The starting design was a nanobody against 6-pyruvoyl tetrahydropterin synthase from candidate division MSBL1, with all three CDRs on the target and CDR3 making most of the contacts. The structures and binding outcomes described here all came from computational prediction, and none was measured.

Target sequence: MQLKVGIEGLSFDSAHYTKGVTKKCLNLHGHTYTVDVEVEGEVSEEMDMVMDFGEIKELAEKVLEKWDHKFLVSGDEADRIETEGPFNFEPKIMEGEPTTENIATEIAGEIFDELELPVEVKLYEGKKNYAVSKCSGK

Starting nanobody: QLQLVESGGGLVQAGGSMRLSCAASGSKFDFTMGWHRQAPGKQRELVAAIYEDRTKYDDSVKGRFTISRDNTKNTVYLQMNSLKVEDTAVYYCARLYGGRLKPGYWGQGTQVTVSS

In silico complex, binder last:
């Protein structure tokens, strides 16, 4: 029997800019992201579960540590950024633009790499805007 | 950060007994834990797993090995009885994920050598 189990309300904070249609997208800005994670699998005969909710939480938090308090930047832009100042610059290099959609997709892939079970990530940017990304294979 | 430290390995004669221990630190312990082993030239294989009151054993060790845990000590045990030469391997404690027992964290391993 295939079941879906998940947790809601994880979070991380990061900063980025995007090359969007408006100049406002190019201003460096930060967000608190809310992350909901869903895993799909069969209930095992021996263990009578798909996955413990605490296990999902622990693994998801391990993944999100790589994103938390990071400057998100695409790989093709990373070498073009120079900073000076009294702050730490810790980039998280992404395959594409740091849009909500692309962030959700990378997070789903990273969780899938750890579990090798179908994963759905719902990523909120703010209160109402979200993207959903599913990863079920490489 | 979860750390797993195995102990209790060594040399034992066939037919003998040995108990392995795995102390866990740095994370909550009450999730799925298990033991894997890797014999020379072979792939690492699951030996036993435990989640709450549920266990799973490889067929080759059923009736001889017993996995147990003490959550007050954050420790998992593998009692190995009626040891055979083919039980010779490096034994790894593992944190496992889900009902399909996906390994997520490994200890450094402890050598068990069974002599005839």
């Amino acid at each position: 029997m295939q079941l879906k189990v998940g947790i809601e309300g994880l979070s991380f904070d990061s900063a980025h800019y995007t090359k969007g249609v408006t100049k406002k997208c190019l201003n460096l800005h930060g967000h608190t992201y809310t992350v909901d994670v869903e895993v799909e699998g069969e209930v095992s005969e021996e263990m009578d579960m798909v996955m413990d909710f605490g296990e999902i939480k622990e693994l998801a938090e391990k993944v999100l540590e790589k994103w938390d308090h990071k400057f998100l930047v695409s790989g093709d832009e990373a070498d073009r950024i120079e900073t000076e100042g009294p702050f730490n610059f810790e980039p998280k290099i992404m395959e594409g633009e740091p849009t909500t959609e692309n962030i959700a997709t990378e997070i789903a892939g990273e969780i899938f790499d750890e579990l090798e079970l179908p994963v759905e990530v719902k990523l909120y940017e703010g209160k109402k805007n979200y993207a959903v990304s599913k990863c079920s294979g490489k | 950060q979860l750390q797993l430290v195995e102990s209790g390995g060594g040399l034992v004669q066939a037919g003998g007994s040995m108990r392995l221990s795995c102390a866990a630190s740095g994370s909550k312990f009450d999730f799925t834990m298990g033991w894997h082993r890797q014999a020379p030239g072979k792939q690492r294989e699951l030996v036993a797993a435990i989640y709450e009151d549920r266990t799973k054993y490889d067929d080759s060790v059923k009736g001889r090995f017993t996995i147990s845990r003490d959550n007050t000590k954050n420790t998992v045990y593998l009692q190995m009885n009626s040891l055979k030469v083919e039980d010779t391997a490096v034994y790894y404690c593992a944190r496992l994920y889900g009902g399909r027992l996906k390994p997520g964290y490994w200890g450094q391993g402890t050598q068990v050598t069974v002599s005839s």

Numbering runs sequentially along each chain, without an antibody scheme. The site comprised the target's loop from S44 to D52, the acidic helix carrying E55 and E58, and a stretch from E114 to L117. CDR1 met the helix through S27, F31 and T32, while CDR2 rested on the loop through Y51, R54 and K56. In CDR3, R95 formed a salt bridge with target E58, Y97 lay against target M51, E55 and L59, and G98 and G99 made hydrogen bonds through their backbones. Binder R100 and K102 reached the target's backbone at E114 to E116, and binder L101 leaned on target M47.

Each variant was one swap in the template, meaning the best design up to that point, and was compared with it.

R54I, in CDR2, was predicted to be harmful. The arginine had lain against target M47 and D48 and donated a hydrogen bond to the M47 backbone. With isoleucine, the nanobody could not be placed reliably. A side chain that branches right beside the backbone may have suited this turn poorly, though the contacts did not establish the cause.

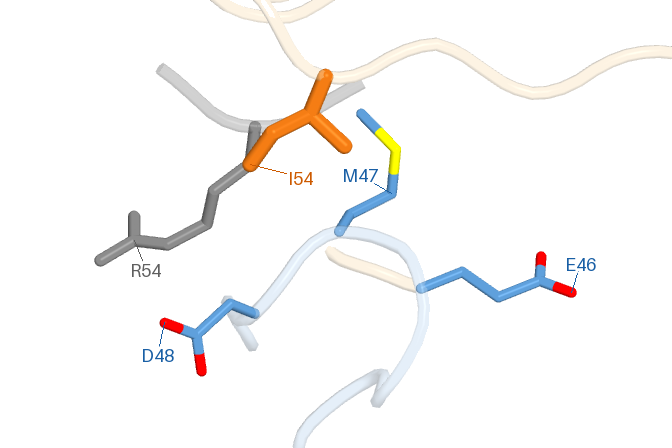
R54I beside target E46, M47 and D48, with the old side chain in gray, the new one in orange and the target's residues in blue. Here and below, any dashes link polar atoms that lie close in one sampled model; the discussion ignores those that don't recur across predictions.

Y97N, in CDR3, was inferior by the score. The tyrosine ring had covered target M51, E55 and L59, and the asparagine variant had no dependable binding geometry. A short polar amide was probably a poor substitute for a broad ring against methionine and leucine.

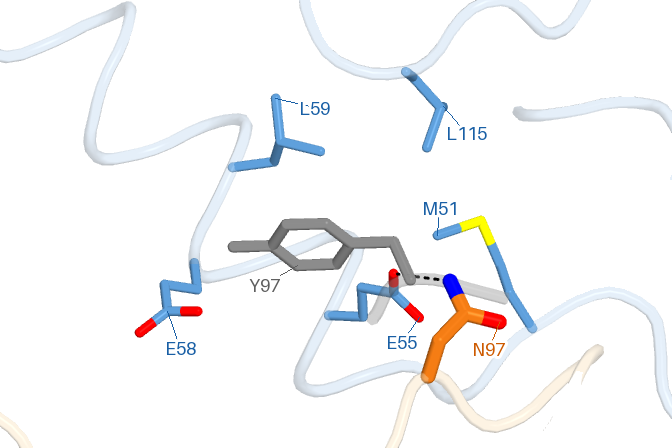
Y97N with target M51, E55, E58, L59 and L115.

The CDR2 variant T55D was expected to be a weaker binder. Threonine had only grazed target E46 and M47, and the modelled complex became uncertain with aspartate. One plausible reason was the negative charge added near an already acidic target loop.

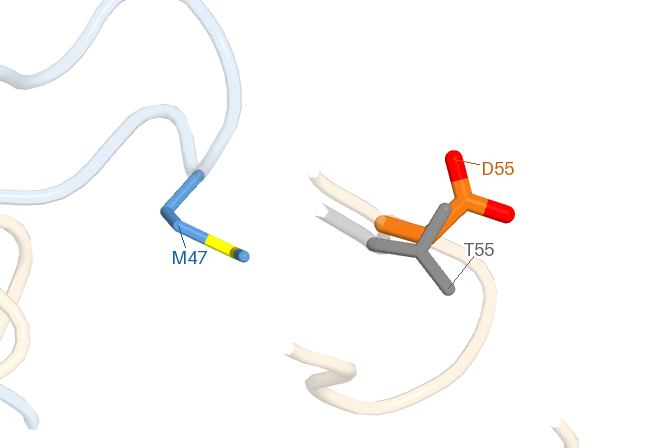
T55D next to target M47.

L96N, in CDR3, was predicted to be very harmful. The leucine had made only glancing contact with target E55, yet the variant had no trustworthy fit. Direct contacts did not explain so large a loss. The leucine may have supported the shape of CDR3 from within the nanobody, a job that a polar residue would do poorly.

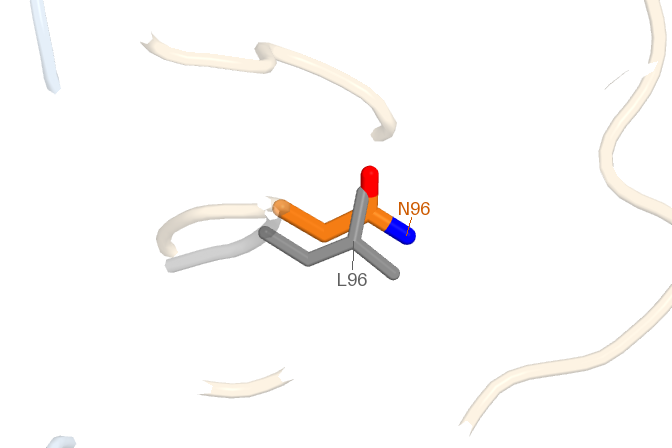
L96N laid onto the template's pose, with no target residue close enough to draw.

F31G, in CDR1, was far superior by the score and became the template. Phenylalanine had pressed against target D52, G54 and E55, whereas glycine just brushed E55. Elsewhere, binder Y97 gained contact with target E58, binder K102 formed a salt bridge with target E116, and the backbone of binder G104 hydrogen-bonded to target K62. The hydrogen bonds from binder R54 and K102 to the backbones of target M47 and E114 were lost. The bulky ring may have been an awkward neighbor for this polar patch, and removing it perhaps let CDR3 settle more favorably.

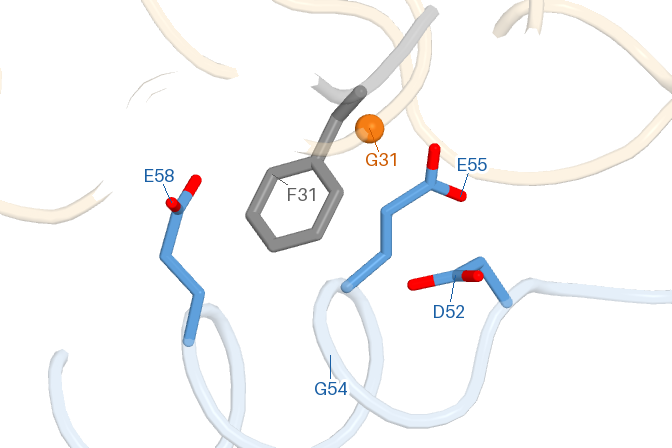
F31G with target D52, G54, E55 and E58.

On the template now carrying G31, the CDR2 swap A49I was expected to give a much weaker binder. Alanine had been only just within reach of target M47, and isoleucine left the binding mode unresolved. The larger side chain may have crowded that methionine or its own neighbors in the nanobody. A light contact does not necessarily mean there is room to fill.

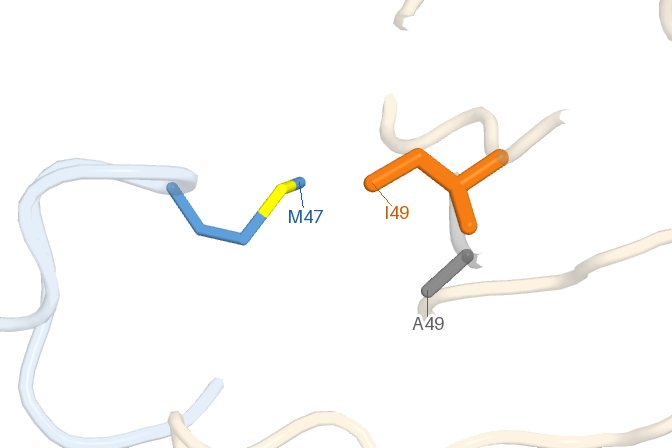
A49I next to target M47.

Y97W was predicted to be helpful and was carried forward alongside F31G. Tryptophan touched the same target residues as tyrosine had in the template (M51, E55, E58, L59 and L115), but gave up the hydrogen bond to E58. Binder Y51 gained contact with target M47, and binder R100 and K102 gained hydrogen bonds to the backbones of target L115 and E114. The K102 salt bridge to target E116 and the G104 bond to target K62 disappeared. The larger indole probably covered this partly hydrophobic surface more fully, enough to outweigh the lost polar contacts.

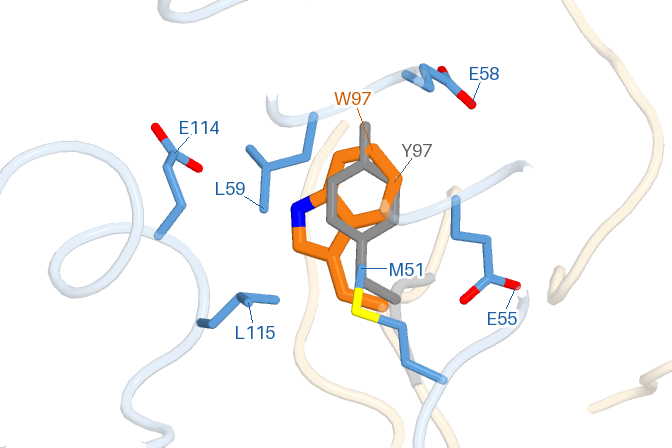
Y97W among target M51, E55, E58, L59, E114 and L115.

G99R, in CDR3, was far inferior to the new template by the score. Glycine had formed a main-chain hydrogen bond with the backbone of target V50, and no convincing complex emerged with arginine. Such a bond brings two chains close together, which likely left little room for a long side chain, even one whose charge complemented the acidic target.

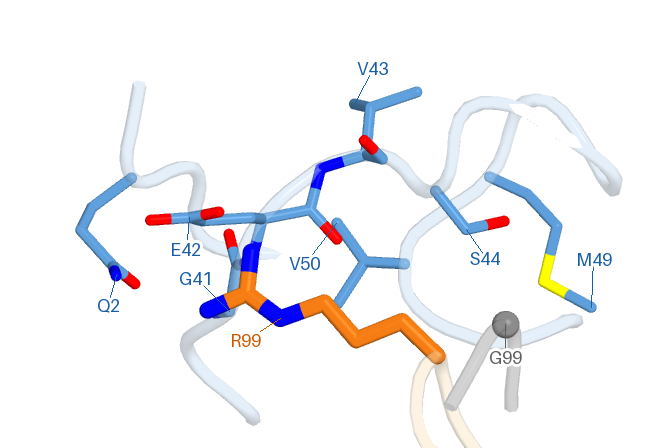
G99R laid onto the template's pose, near target residues including E42, S44, M49 and V50.

A much weaker binder was expected from Y51W in CDR2. Tyrosine had nestled against target M47, M49 and D52 while hydrogen-bonding to D52. The tryptophan variant could not be positioned with confidence. Tryptophan is also aromatic and can donate a hydrogen bond, but it is wider and its donor points elsewhere, so it probably could not meet the methionines and the aspartate together.

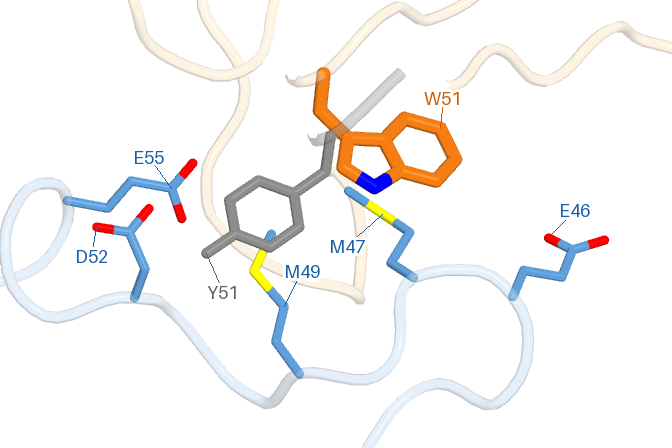
Y51W with target E46, M47, M49, D52 and E55.

W97M was predicted to be very harmful. The indole had spanned target M51, E55, E58, L59 and L115, and with methionine the arrangement of the complex was in doubt. Together with the asparagine result, this suggested that the position needed a broad, rigid ring. A thin, flexible side chain did not appear to serve, despite being hydrophobic.

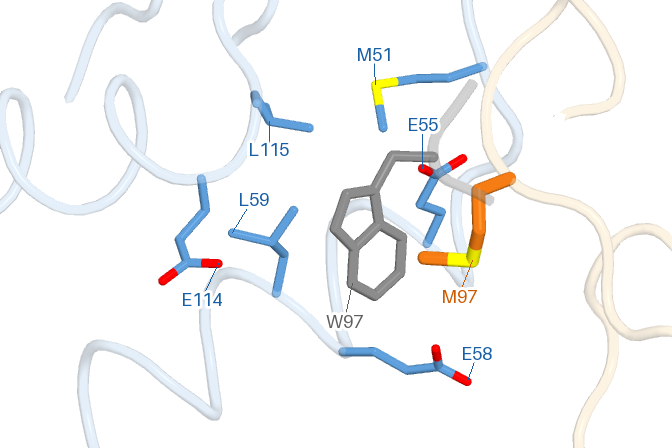
W97M among target M51, E55, E58, L59, E114 and L115.

By the score, the CDR1 swap T32A was far inferior. Threonine had held target E55 through both its backbone and its side chain, and the alanine variant found no reliable placement. Alanine retains the backbone NH but lacks threonine's hydroxyl and some of its bulk, so it presumably gave up part of the grip on E55 and offered nothing in exchange.

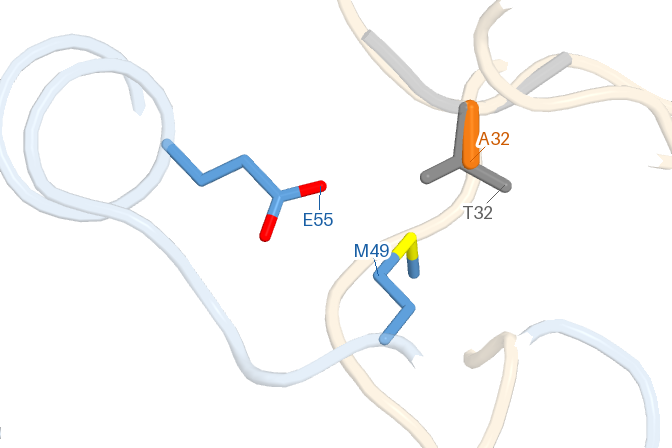
T32A beside target M49 and E55.

G99E was expected to be a weaker binder. The backbone bond to target V50 survived, and the glutamate added contacts with target E42, V50 and L117, including a hydrogen bond to the E42 backbone. Binder K28 also reached target E58 and E61, and binder K102 bonded to the backbone of target D113. However, binder Y51 lost target M47, and binder W97 and R100 both lost their contacts with target L115. Making room for a side chain seemed to have disturbed interactions worth more than those gained.

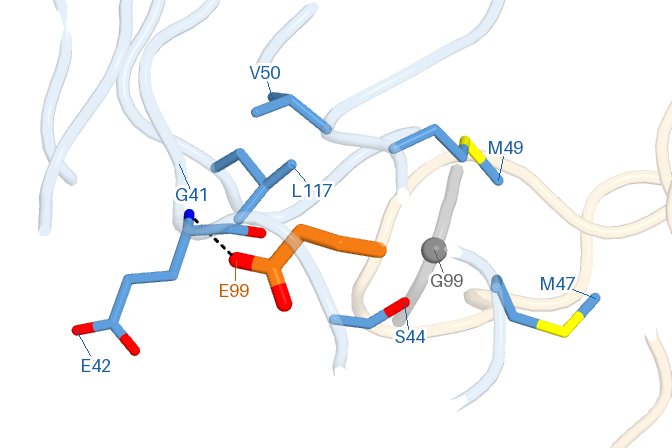
G99E with target residues including E42, S44, V50 and L117.

R54L was predicted to be harmless but no improvement, so the template kept its arginine. That arginine touched target M47 and D48 and formed a salt bridge with D48. Leucine retained only the M47 contact, while the backbone of binder G99 gained a hydrogen bond to target S44. The salt bridge therefore looked dispensable. Leucine branches farther from the backbone than isoleucine, which might explain their different outcomes, although the two were tried on different templates.

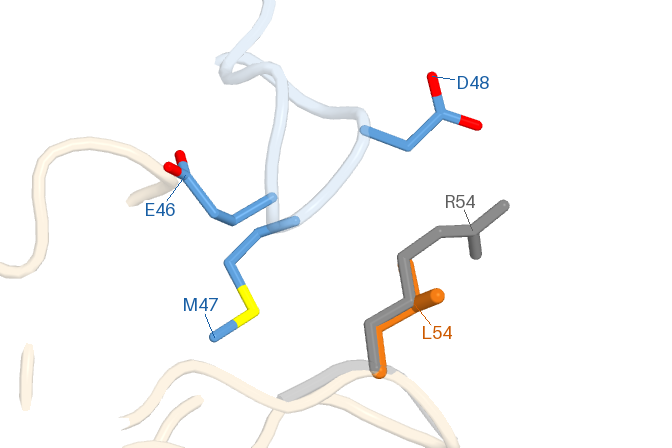
R54L beside target E46, M47 and D48.

Y51I was far inferior by the score. It removed the ring that had rested on target M47, M49 and D52, along with the hydroxyl available to D52, and no credible bound arrangement remained. With both an aliphatic residue and a larger aromatic faring badly, the position appeared to depend on tyrosine's particular combination of shape and hydrogen bonding.

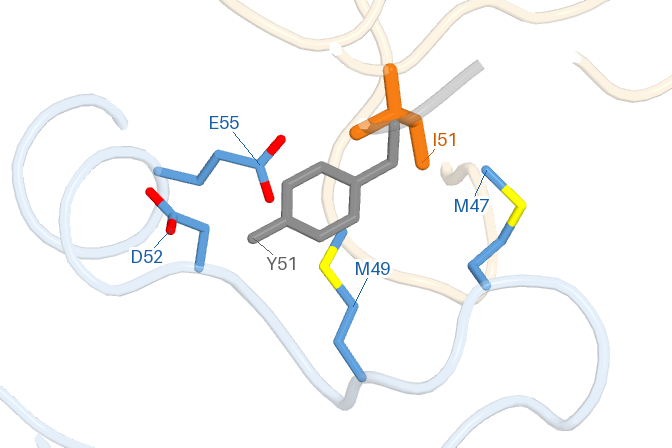
Y51I with target M47, M49, D52 and E55.

The G99V variant was expected to be a much weaker binder. Valine preserved glycine's backbone bond to target V50 and touched target S44, V50 and L117. New salt bridges joined binder K56 to target E46 and binder K102 to target E116, which binder R100 also contacted. As with glutamate, though, binder W97 and R100 lost hold of target L115, and here binder L101 also came off target M47. Positive, negative and hydrophobic replacements had all done worse than glycine, pointing to a constraint of space or backbone shape.

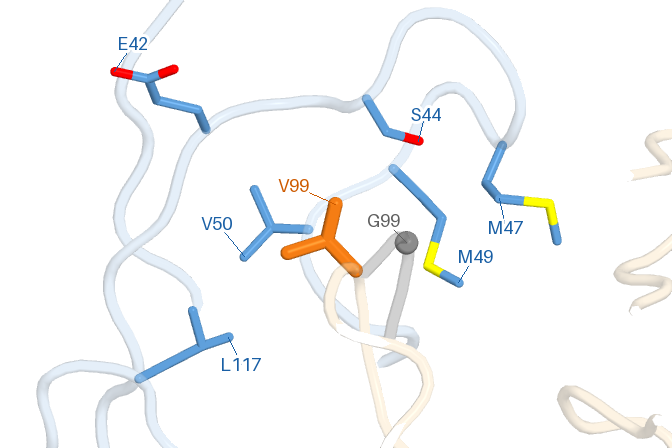
G99V with target E42, S44, M47, M49, V50 and L117.

G98I, at the neighboring CDR3 position, was predicted to be highly harmful. The glycine backbone had hydrogen-bonded to target E55, and the isoleucine variant had no well-defined pose. A bulky, branched residue could have blocked that close approach or prevented a bend that glycine adopts easily.

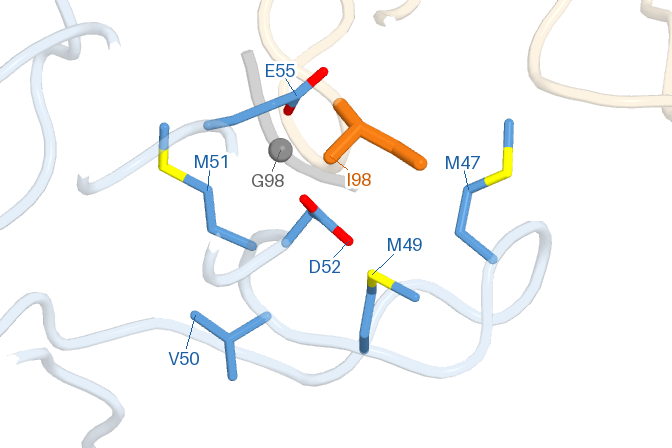
G98I with target M47, M49, V50, M51, D52 and E55.

T32P was inferior by the score. Proline has neither a backbone NH nor a hydroxyl, and it traded threonine's hydrogen bonds to target E55 for contact with target M49. Binder R95 gained a salt bridge with target E55 and binder G99 a backbone bond to target S44, but binder D30 came close to the like-charged target D52. The favorable additions may have partly offset the lost bonds, which would fit a smaller setback than alanine caused.

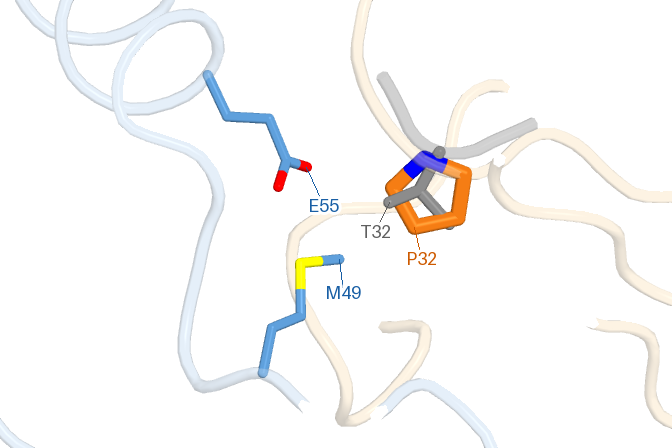
T32P beside target M49 and E55.

The best design overall carried F31G and Y97W. It was far superior to the start by the score, and its interface was predicted with confidence.

Final nanobody: QLQLVESGGGLVQAGGSMRLSCAASGSKFDGTMGWHRQAPGKQRELVAAIYEDRTKYDDSVKGRFTISRDNTKNTVYLQMNSLKVEDTAVYYCARLWGGRLKPGYWGQGTQVTVSS

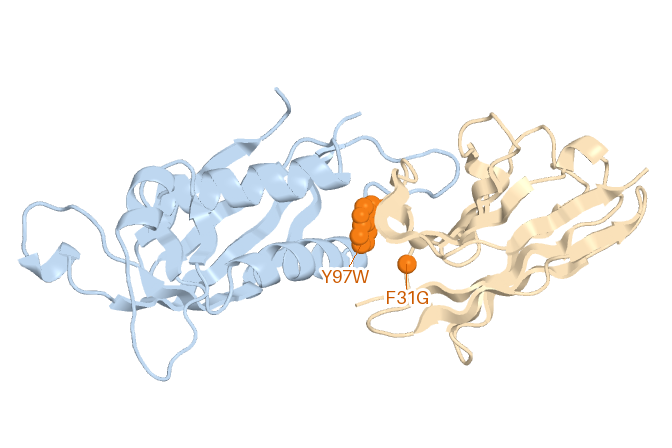
The whole final complex, with the target in pale blue, the binder in pale orange and the side chains that differ from the start as orange spheres.

For this target, the predictions favored a large aromatic at binder position 97, with tryptophan the best of those tried, lying across target M51, L59 and L115 and the adjoining glutamates. They favored glycines at 98 and 99, whose backbones bonded to target E55 and V50. Outside CDR3, the preferred anchors were threonine at 32, holding target E55, and tyrosine at 51, covering target M47 and M49 while bonding to D52. Glycine was much preferred to phenylalanine at binder position 31.

Around that core, binder R95 paired with target E58, binder R100 and K102 bonded to the target's backbone at E114 to E116, and binder Y105 rested on target E58 and K62, although no swap tested these. Binder position 54 accepted leucine as well as arginine, so charge seemed optional there. The predictions argued against isoleucine at binder positions 49 and 54, aspartate at 55, asparagine in place of L96, and every side chain tried at 98 or 99, even those that added contacts.